Biochemist: The target is a bacterial PilZ domain-containing protein: MKGNKVEISLNTPILIEVHEGEGPHKTREEAVTRIVGTVLDVSEAGLTVEWSELYNERRQKLAPPRRWVFLPLFKIDHCTALS

The starting binder is a nanobody, numbered sequentially: DVQLVESGGGLVQAGGSLRLSCAASGFTFSSNNMYWGRQAPGKGREWVSGIRGDGSKTAYASSVKGRFTISRDNAKNTLYLQMNNLKPEDTALYYCVKEGKISLDSPDNAYGYYYWGQGTQVTVSS

Co-folded model of the target and the binder:
């Protein structure tokens, strides 16, 4: 479980800033509904995941920097092991 | 500045009901997912329920599903938790929680920010 690569669908999306066009000041919000990443920690409260891929509701892949996120258990619609 | 002010807690007998409120300010309330969390004596924080910014989706911890109802009034910038059929194990400090936004300018070790209010005490007697 810890250390596994997973795909997670979210009940409530995570808001993320992404670049729109050229320059660091042109940004927009995207709603992330699916995460591919590695489980860093498991607790009764939820999962800590280091993402490698993020997707919006339209299944468009977003290109974020690598980050960790804590996901409360009820925020997770379903989680599928990929390895 | 983000401010989250919880109210509506108190002492109630098992089987009773309470309605918690959270007055929010300092951000665009309707754009933000909101949550209720709680912390029982001697235990870690537990996530109770969440609601999407537009109110279109809700989620609950298994321990409260069917008994608690999260809602929001975006015109009043207020988050609610209706708690029914309360049990002694629901005794806790209940927190209003705002989910932050992940910025591309954050340091490498960034994650979604969660802002917790001061809490309102709920005590359920047997």
């Amino acid at each position: 479980m810890k250390g596994n690569k997973v795909e997670i669908s979210l009940n409530t999306p995570i808001l993320i800033e992404v670049h729109e066009g050229e320059g660091p000041h042109k940004t927009r919000e995207e709603a992330v509904t699916r995460i591919v990443g590695t489980v860093l920690d498991v607790s009764e409260a939820g999962l800590t995941v280091e993402w490698s891929e993020l997707y919006n509701e339209r299944r468009q892949k977003l290109a974020p920097p690598r980050r960790w996120v804590f996901l409360p258990l009820f925020k997770i619609d379903h989680c599928t092991a990929l390895s | 500045d983000v401010q989250l002010v919880e109210s509506g807690g108190g002492l109630v007998q098992a089987g009773g009901s309470l309605r918690l409120s959270c007055a929010a300010s300092g951000f665009t309330f309707s754009s933000n997912n909101m949550y209720w969390g709680r912390q029982a004596p001697g235990k870690g924080r537990e996530w109770v329920s969440g609601i999407r910014g537009d109110g279109s989706k809700t989620a609950y911890a298994s321990s409260v599903k069917g008994r608690f109802t999260i809602s929001r009034d975006n015109a009043k910038n207020t988050l609610y938790l209706q708690m029914n059929n309360l049990k002694p194990e629901d005794t806790a400090l209940y927190y209003c929680v705002k989910e932050g936004k992940i910025s591309l300018d954050s340091p490498d070790n960034a994650y979604g920010y969660y802002y917790w209010g001061q809490g309102t005490q709920v005590t359920v007697s047997s």

All structures and binding effects discussed here are predicted, not measured.

Does E99W/P107Q/Y114I, in CDR3, leave the binder's affinity intact?

Structural biologist: No, predicted affinity drops. Originally, E99 forms a salt bridge with target K75, Y114 hydrogen-bonds to the backbone of target F70, and P107 grazes target R67. The variant cannot be placed reliably. Removing the charge and hydroxyl may hurt, but no single mutation can be blamed. The starting design remains our reference, the best so far.

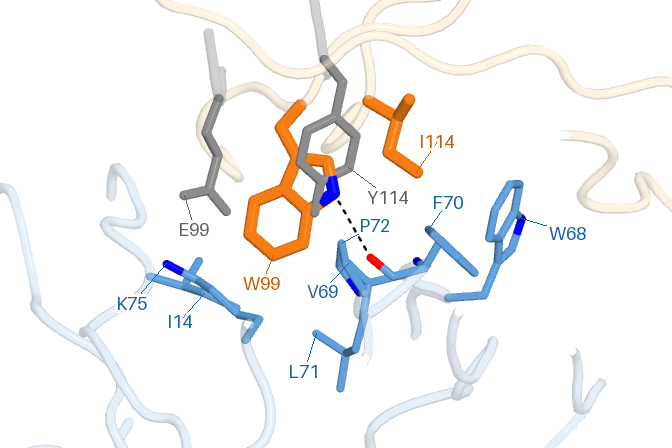
E99W and Y114I near target F70 and K75, with old side chains gray, new ones orange and target residues blue. Only one of the repeated predictions is pictured each time, with dashes for its possible hydrogen bonds; some don't hold up in repeat predictions, and the text doesn't count them.

Biochemist: Imagine a binder differing from the reference only by K57R. How would it compare?

Structural biologist: Predicted affinity is roughly unchanged. In CDR2, lysine brushes target N11, whereas arginine hydrogen-bonds to it. That bond apparently adds little, and the reference stays.

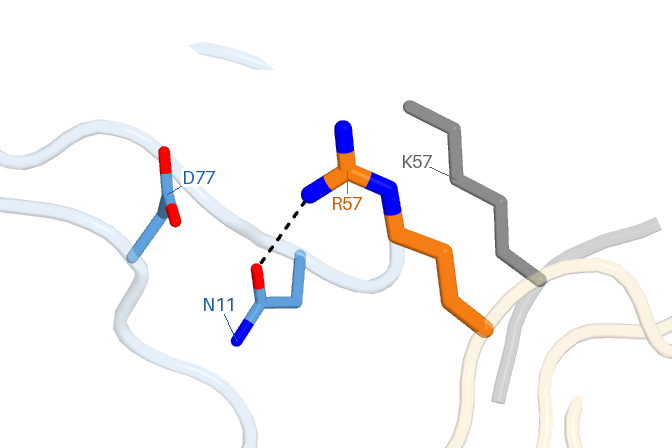
K57R beside target N11 and D77.

Biochemist: Does N33S/K57R/L104R weaken or strengthen binding?

Structural biologist: It strengthens predicted binding and becomes the reference. In CDR1, N33S gives up a hydrogen bond to the backbone of target P13. R57 meets target N11 and forms a salt bridge with target D77. In CDR3, L104R trades contacts with target E17, V18, P65 and R67 for a hydrogen bond to target H19, which it still lies against. Since K57R alone ties, the other mutations probably contribute.

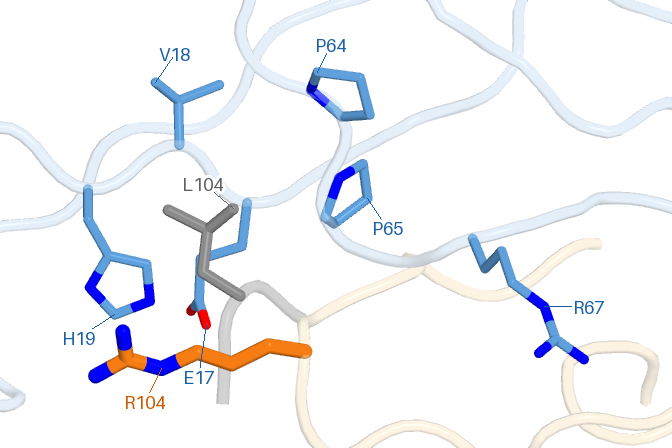
L104R near target E17, H19 and P65.

Biochemist: Were the binder to carry S33L/R104L/A110D, how would it fare?

Structural biologist: Likely worse, by prediction, so the reference holds. L33 rests on target T12, but L104 exchanges target H19 for P64 and P65, and A110D in CDR3 loses contact with target F70. Binder R57 also loses its salt bridge. Any of these losses could matter.

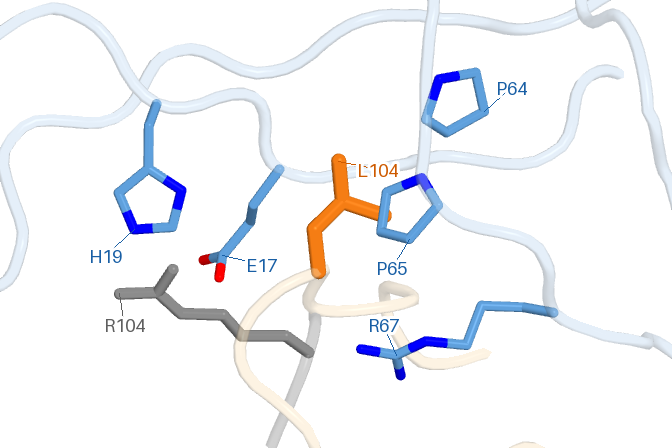
R104L near target H19, P64 and P65.

Biochemist: How would you tag S103G/Y111P/Y114F: better, worse or tie?

Structural biologist: A predicted tie, so these CDR3 mutations are set aside. G103 loosens contact with target E17, while P111 settles against target F70, perhaps compensating. In this reference Y114 only skims target P72 and K75, so F114, with no lasting contact, gives up little.

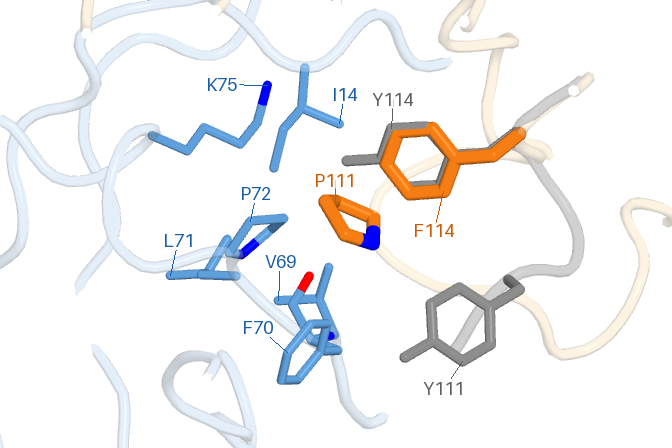
Y111P and Y114F near target F70 and P72, with the old binder laid onto the new pose.

Biochemist: Should I prioritize I102F when choosing binders to make?

Structural biologist: Yes, predicted binding rises sharply, making this the reference. Both residues pair their CDR3 backbone with target L15 and E17. Isoleucine contacts target I14 and R66, whereas phenylalanine reaches target I14, I16, W51, R67 and V69. The larger ring probably fills this mostly hydrophobic patch more completely.

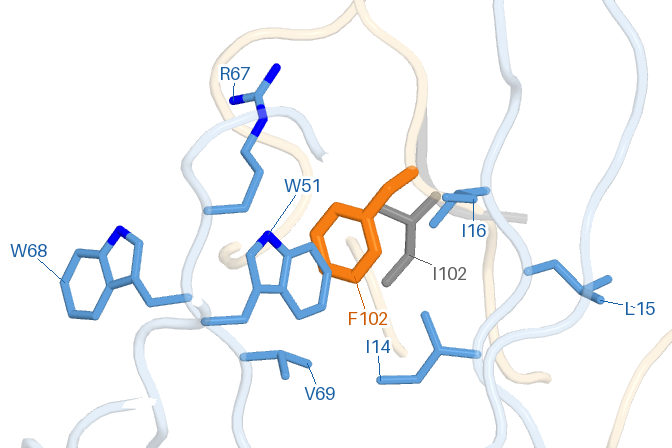
I102F among target I14, I16, W51 and V69.

Biochemist: Does G100R leave affinity intact?

Structural biologist: No, computed affinity falls steeply, so glycine stays. Either residue only grazes target L15, leaving the loss unexplained locally. Elsewhere, binder F102 and S103 lose target R67, and framework W47 loses target F70, despite new contacts with target R66. Glycine may permit a CDR3 shape that arginine disturbs.

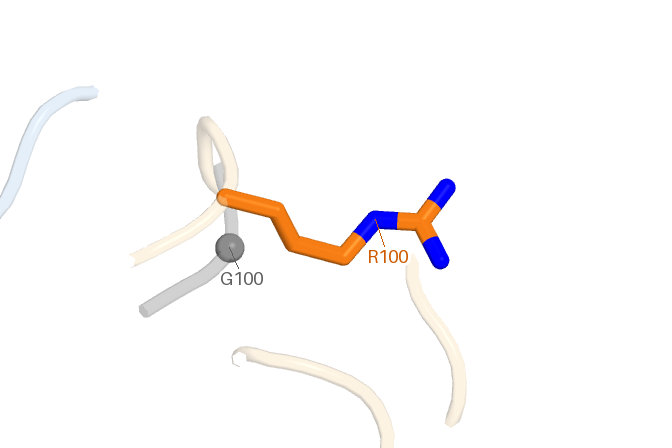
G100R, with no target residue close enough to draw.

Biochemist: Picture the reference with R104Y/Y111E/Y113F. How does its affinity compare?

Structural biologist: It is predicted to be lower, so none is kept. Y104 spreads across target E17, V18 and A63 through P65, but loses arginine's hydrogen bond to target H19. Binder position 111 has no stable contact either way, and 113 keeps target V69. Losing H19 or making CDR3 more negative could be responsible.

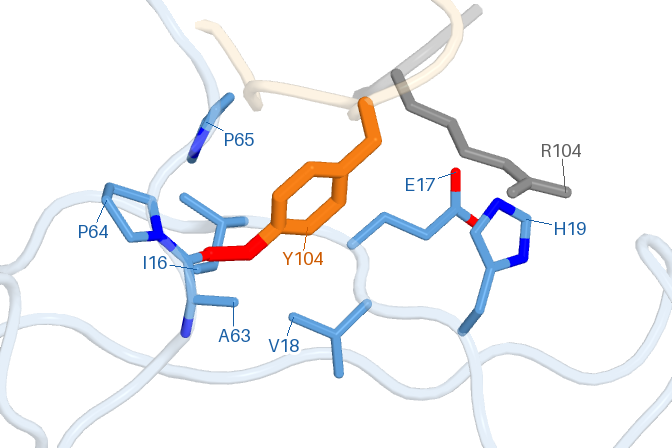
R104Y near target H19, A63 and P65.

Biochemist: Does Y114F alone weaken or strengthen binding?

Structural biologist: It greatly weakens modelled binding, so tyrosine stays. In this reference, Y114 lies against target F70 and hydrogen-bonds to its backbone. Phenylalanine lacks the hydroxyl and contacts target P72 instead. The earlier tie involving Y114F starts from a reference without that bond, which may explain the difference.

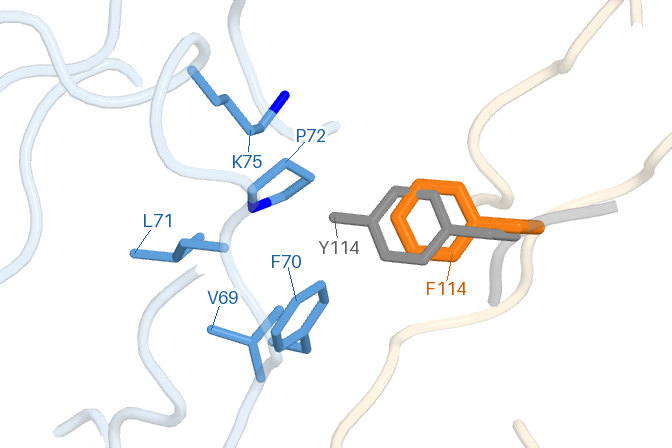
Y114F beside target F70 and P72.

Biochemist: How would the binder fare with Y35H/I51L/P107L?

Structural biologist: Far worse in the prediction, and the reference stands. Y35 in CDR1 hydrogen-bonds to target T12 and K75 and leans on target F74, while binder I51 and P107 hardly reach the target. That makes Y35H the natural suspect, but the variant has no dependable pose to inspect.

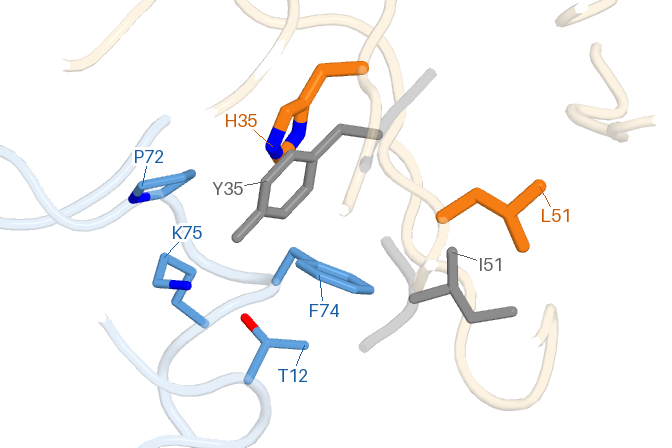
Y35H and I51L near target T12, F74 and K75.

Biochemist: Better, worse or tie for Y35K?

Structural biologist: Worse, by a wide predicted margin, so Y35 remains. Again the binding arrangement is uncertain. Lysine removes the ring that meets target F74 and the hydroxyl that bonds to target T12 and K75. Its positive charge may also be unwelcome near that target lysine.

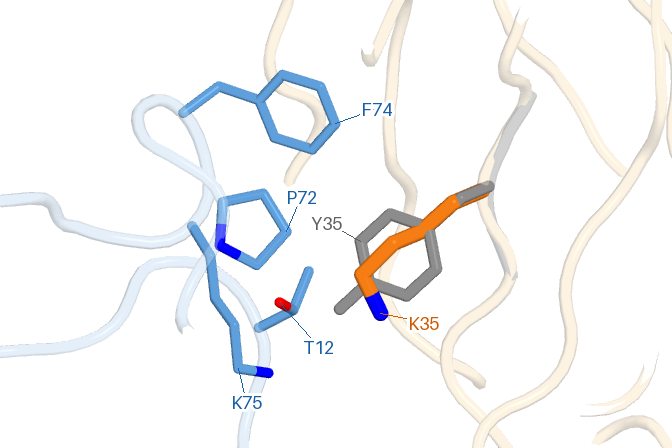
Y35K near target T12, F74 and K75, with the variant laid onto the earlier design's pose.

Biochemist: Does S106G/Y111H deserve priority?

Structural biologist: Yes, predicted binding rises, and both mutations join the reference. The contacts don't explain why. Binder positions 106 and 103 lose backbone hydrogen bonds to target R67, and neither tyrosine nor histidine at 111 holds on to the target.

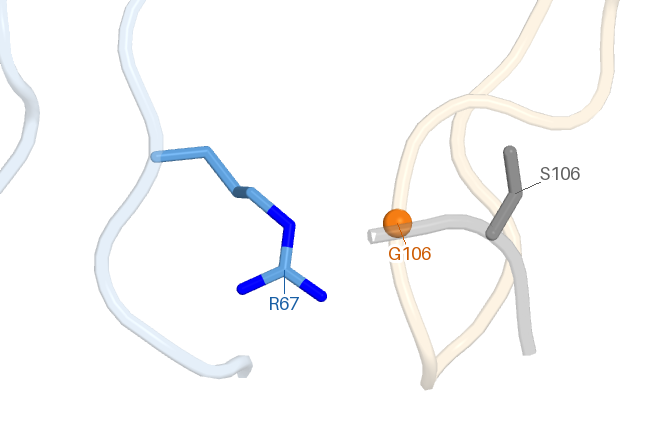
S106G beside target R67.

Biochemist: Is affinity preserved with R57K/G106D?

Structural biologist: Yes, computed affinity is intact, and the reference is unchanged. Lysine here reproduces arginine's packing and hydrogen bond with target N11. G106 only brushes target R67, and D106 finds no steady partner, so little seems to be at stake.

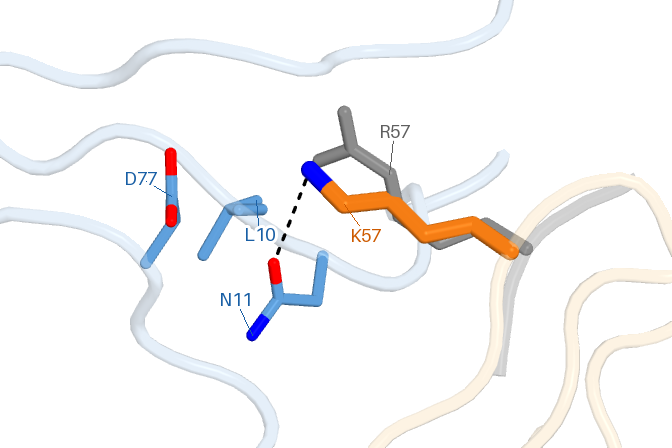
R57K near target N11 and D77.

Biochemist: Imagine the reference with S33L/R104L. How would its affinity compare?

Structural biologist: Much lower, as modelled, so neither is kept. Serine and leucine at 33 both touch target T12. L104 contacts target E17, V18 and P65 but loses H19. Binder Y35 also loses its hydrogen bonds, and binder W47 loses target F74, suggesting a wider disturbance.

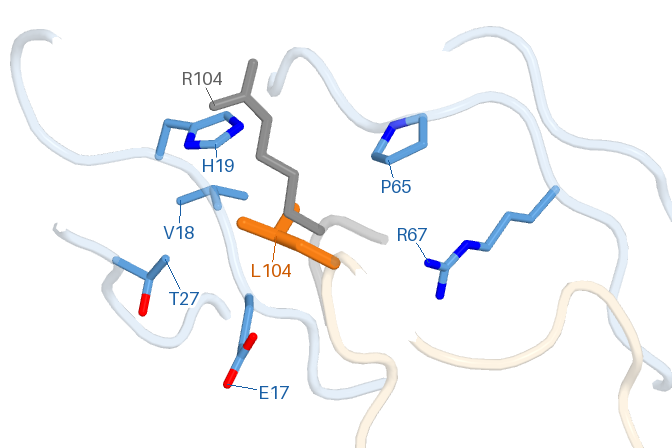
R104L near target E17, V18, H19 and P65.

Biochemist: Does R104L by itself weaken or strengthen binding?

Structural biologist: It weakens predicted binding, so arginine stays. Leucine pairs its backbone with target E17 and touches target V18, but its side chain cannot replace the hydrogen bond to target H19. The drop is smaller than with S33L included, suggesting that bulk at binder position 33 adds a cost.

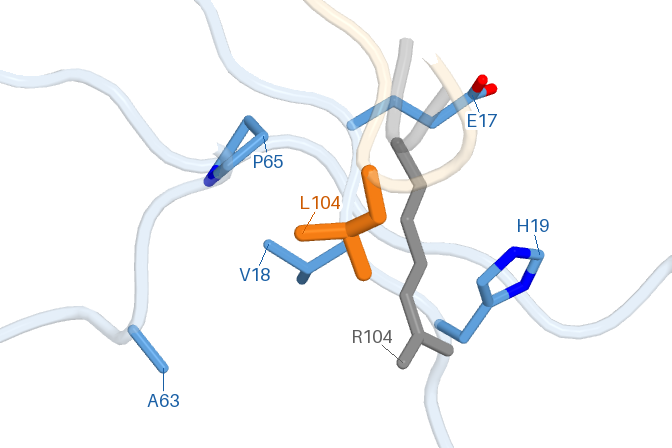
R104L beside target E17, V18 and H19.

Biochemist: Were the binder to carry F102Y, how would it fare?

Structural biologist: It is expected to fare far worse, so F102 remains. Backbone pairing survives, but tyrosine loses packing with target I16 and R67, and binder Y114 loses its bond to target F70. A hydroxyl is probably hard to accommodate in this hydrophobic patch.

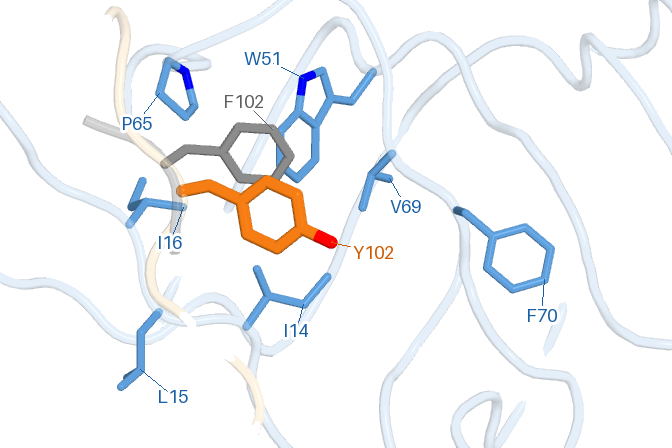
F102Y among target I14, I16, W51 and V69.

Biochemist: Which tag fits F102Q: better, worse or tie?

Structural biologist: Worse, with a large predicted loss, and the reference holds. Glutamine keeps the backbone pairing and touches target I14 and I16, but loses target W51, R67 and V69. Together with isoleucine and tyrosine, it suggests that this site rewards a side chain both large and nonpolar.

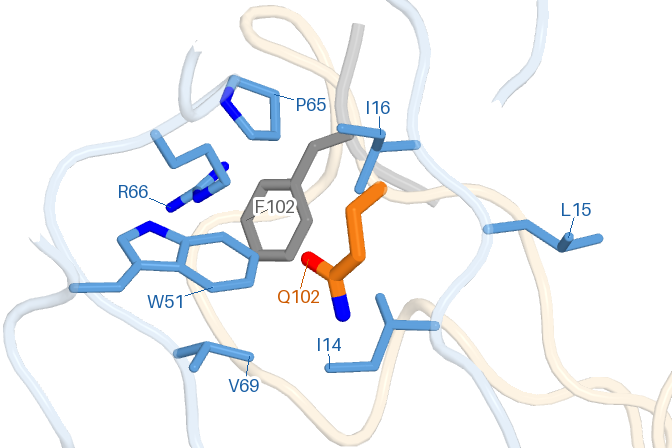
F102Q near target I14, I16 and W51.

Biochemist: Should I prioritize A59L?

Structural biologist: Yes, predicted binding rises, and it becomes the reference. In CDR2, alanine touches target F74, while leucine spans target F74 and N11. The added packing plausibly outweighs the loss of binder Y35's hydrogen bond to target K75.

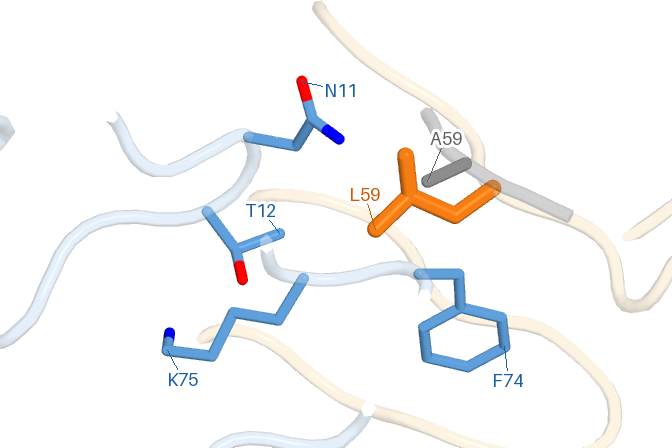
A59L beside target N11 and F74.

Biochemist: Which design is best overall?

Structural biologist: The one carrying N33S/K57R/A59L/I102F/L104R/S106G/Y111H, predicted to bind far better than the start: DVQLVESGGGLVQAGGSLRLSCAASGFTFSSNSMYWGRQAPGKGREWVSGIRGDGSRTLYASSVKGRFTISRDNAKNTLYLQMNNLKPEDTALYYCVKEGKFSRDGPDNAHGYYYWGQGTQVTVSS

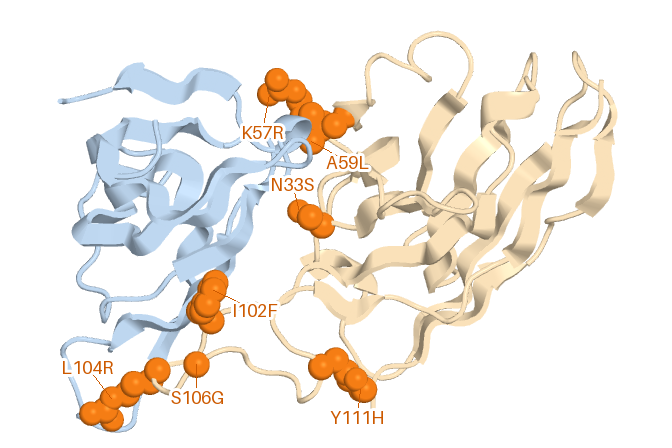
The final complex, with the target pale blue, the binder pale orange and side chains that differ from the start as orange spheres.

Biochemist: What does this target want from a binder?

Structural biologist: The predictions favor a CDR3 that pairs its backbone with target L15 and E17 and sets phenylalanine at 102 against target I14, I16, W51 and V69. Around it, they favor glycine at 100, arginine at 104 to bond with target H19, and tyrosine at 114 to reach the backbone of target F70.

At target F74, they favor binder Y35 and a longer hydrophobic side chain, leucine, at 59. Binder W47 packs there too, while binder E99 and K101 form salt bridges with target K75 and E29, though no variant isolates those residues. Binder position 57 accepts lysine or arginine.

They argue against leucine at 104, especially alongside leucine at 33, and against lysine at 35, arginine at 100, polar groups at 102, and removing the hydroxyl at 114 when it bonds to the target.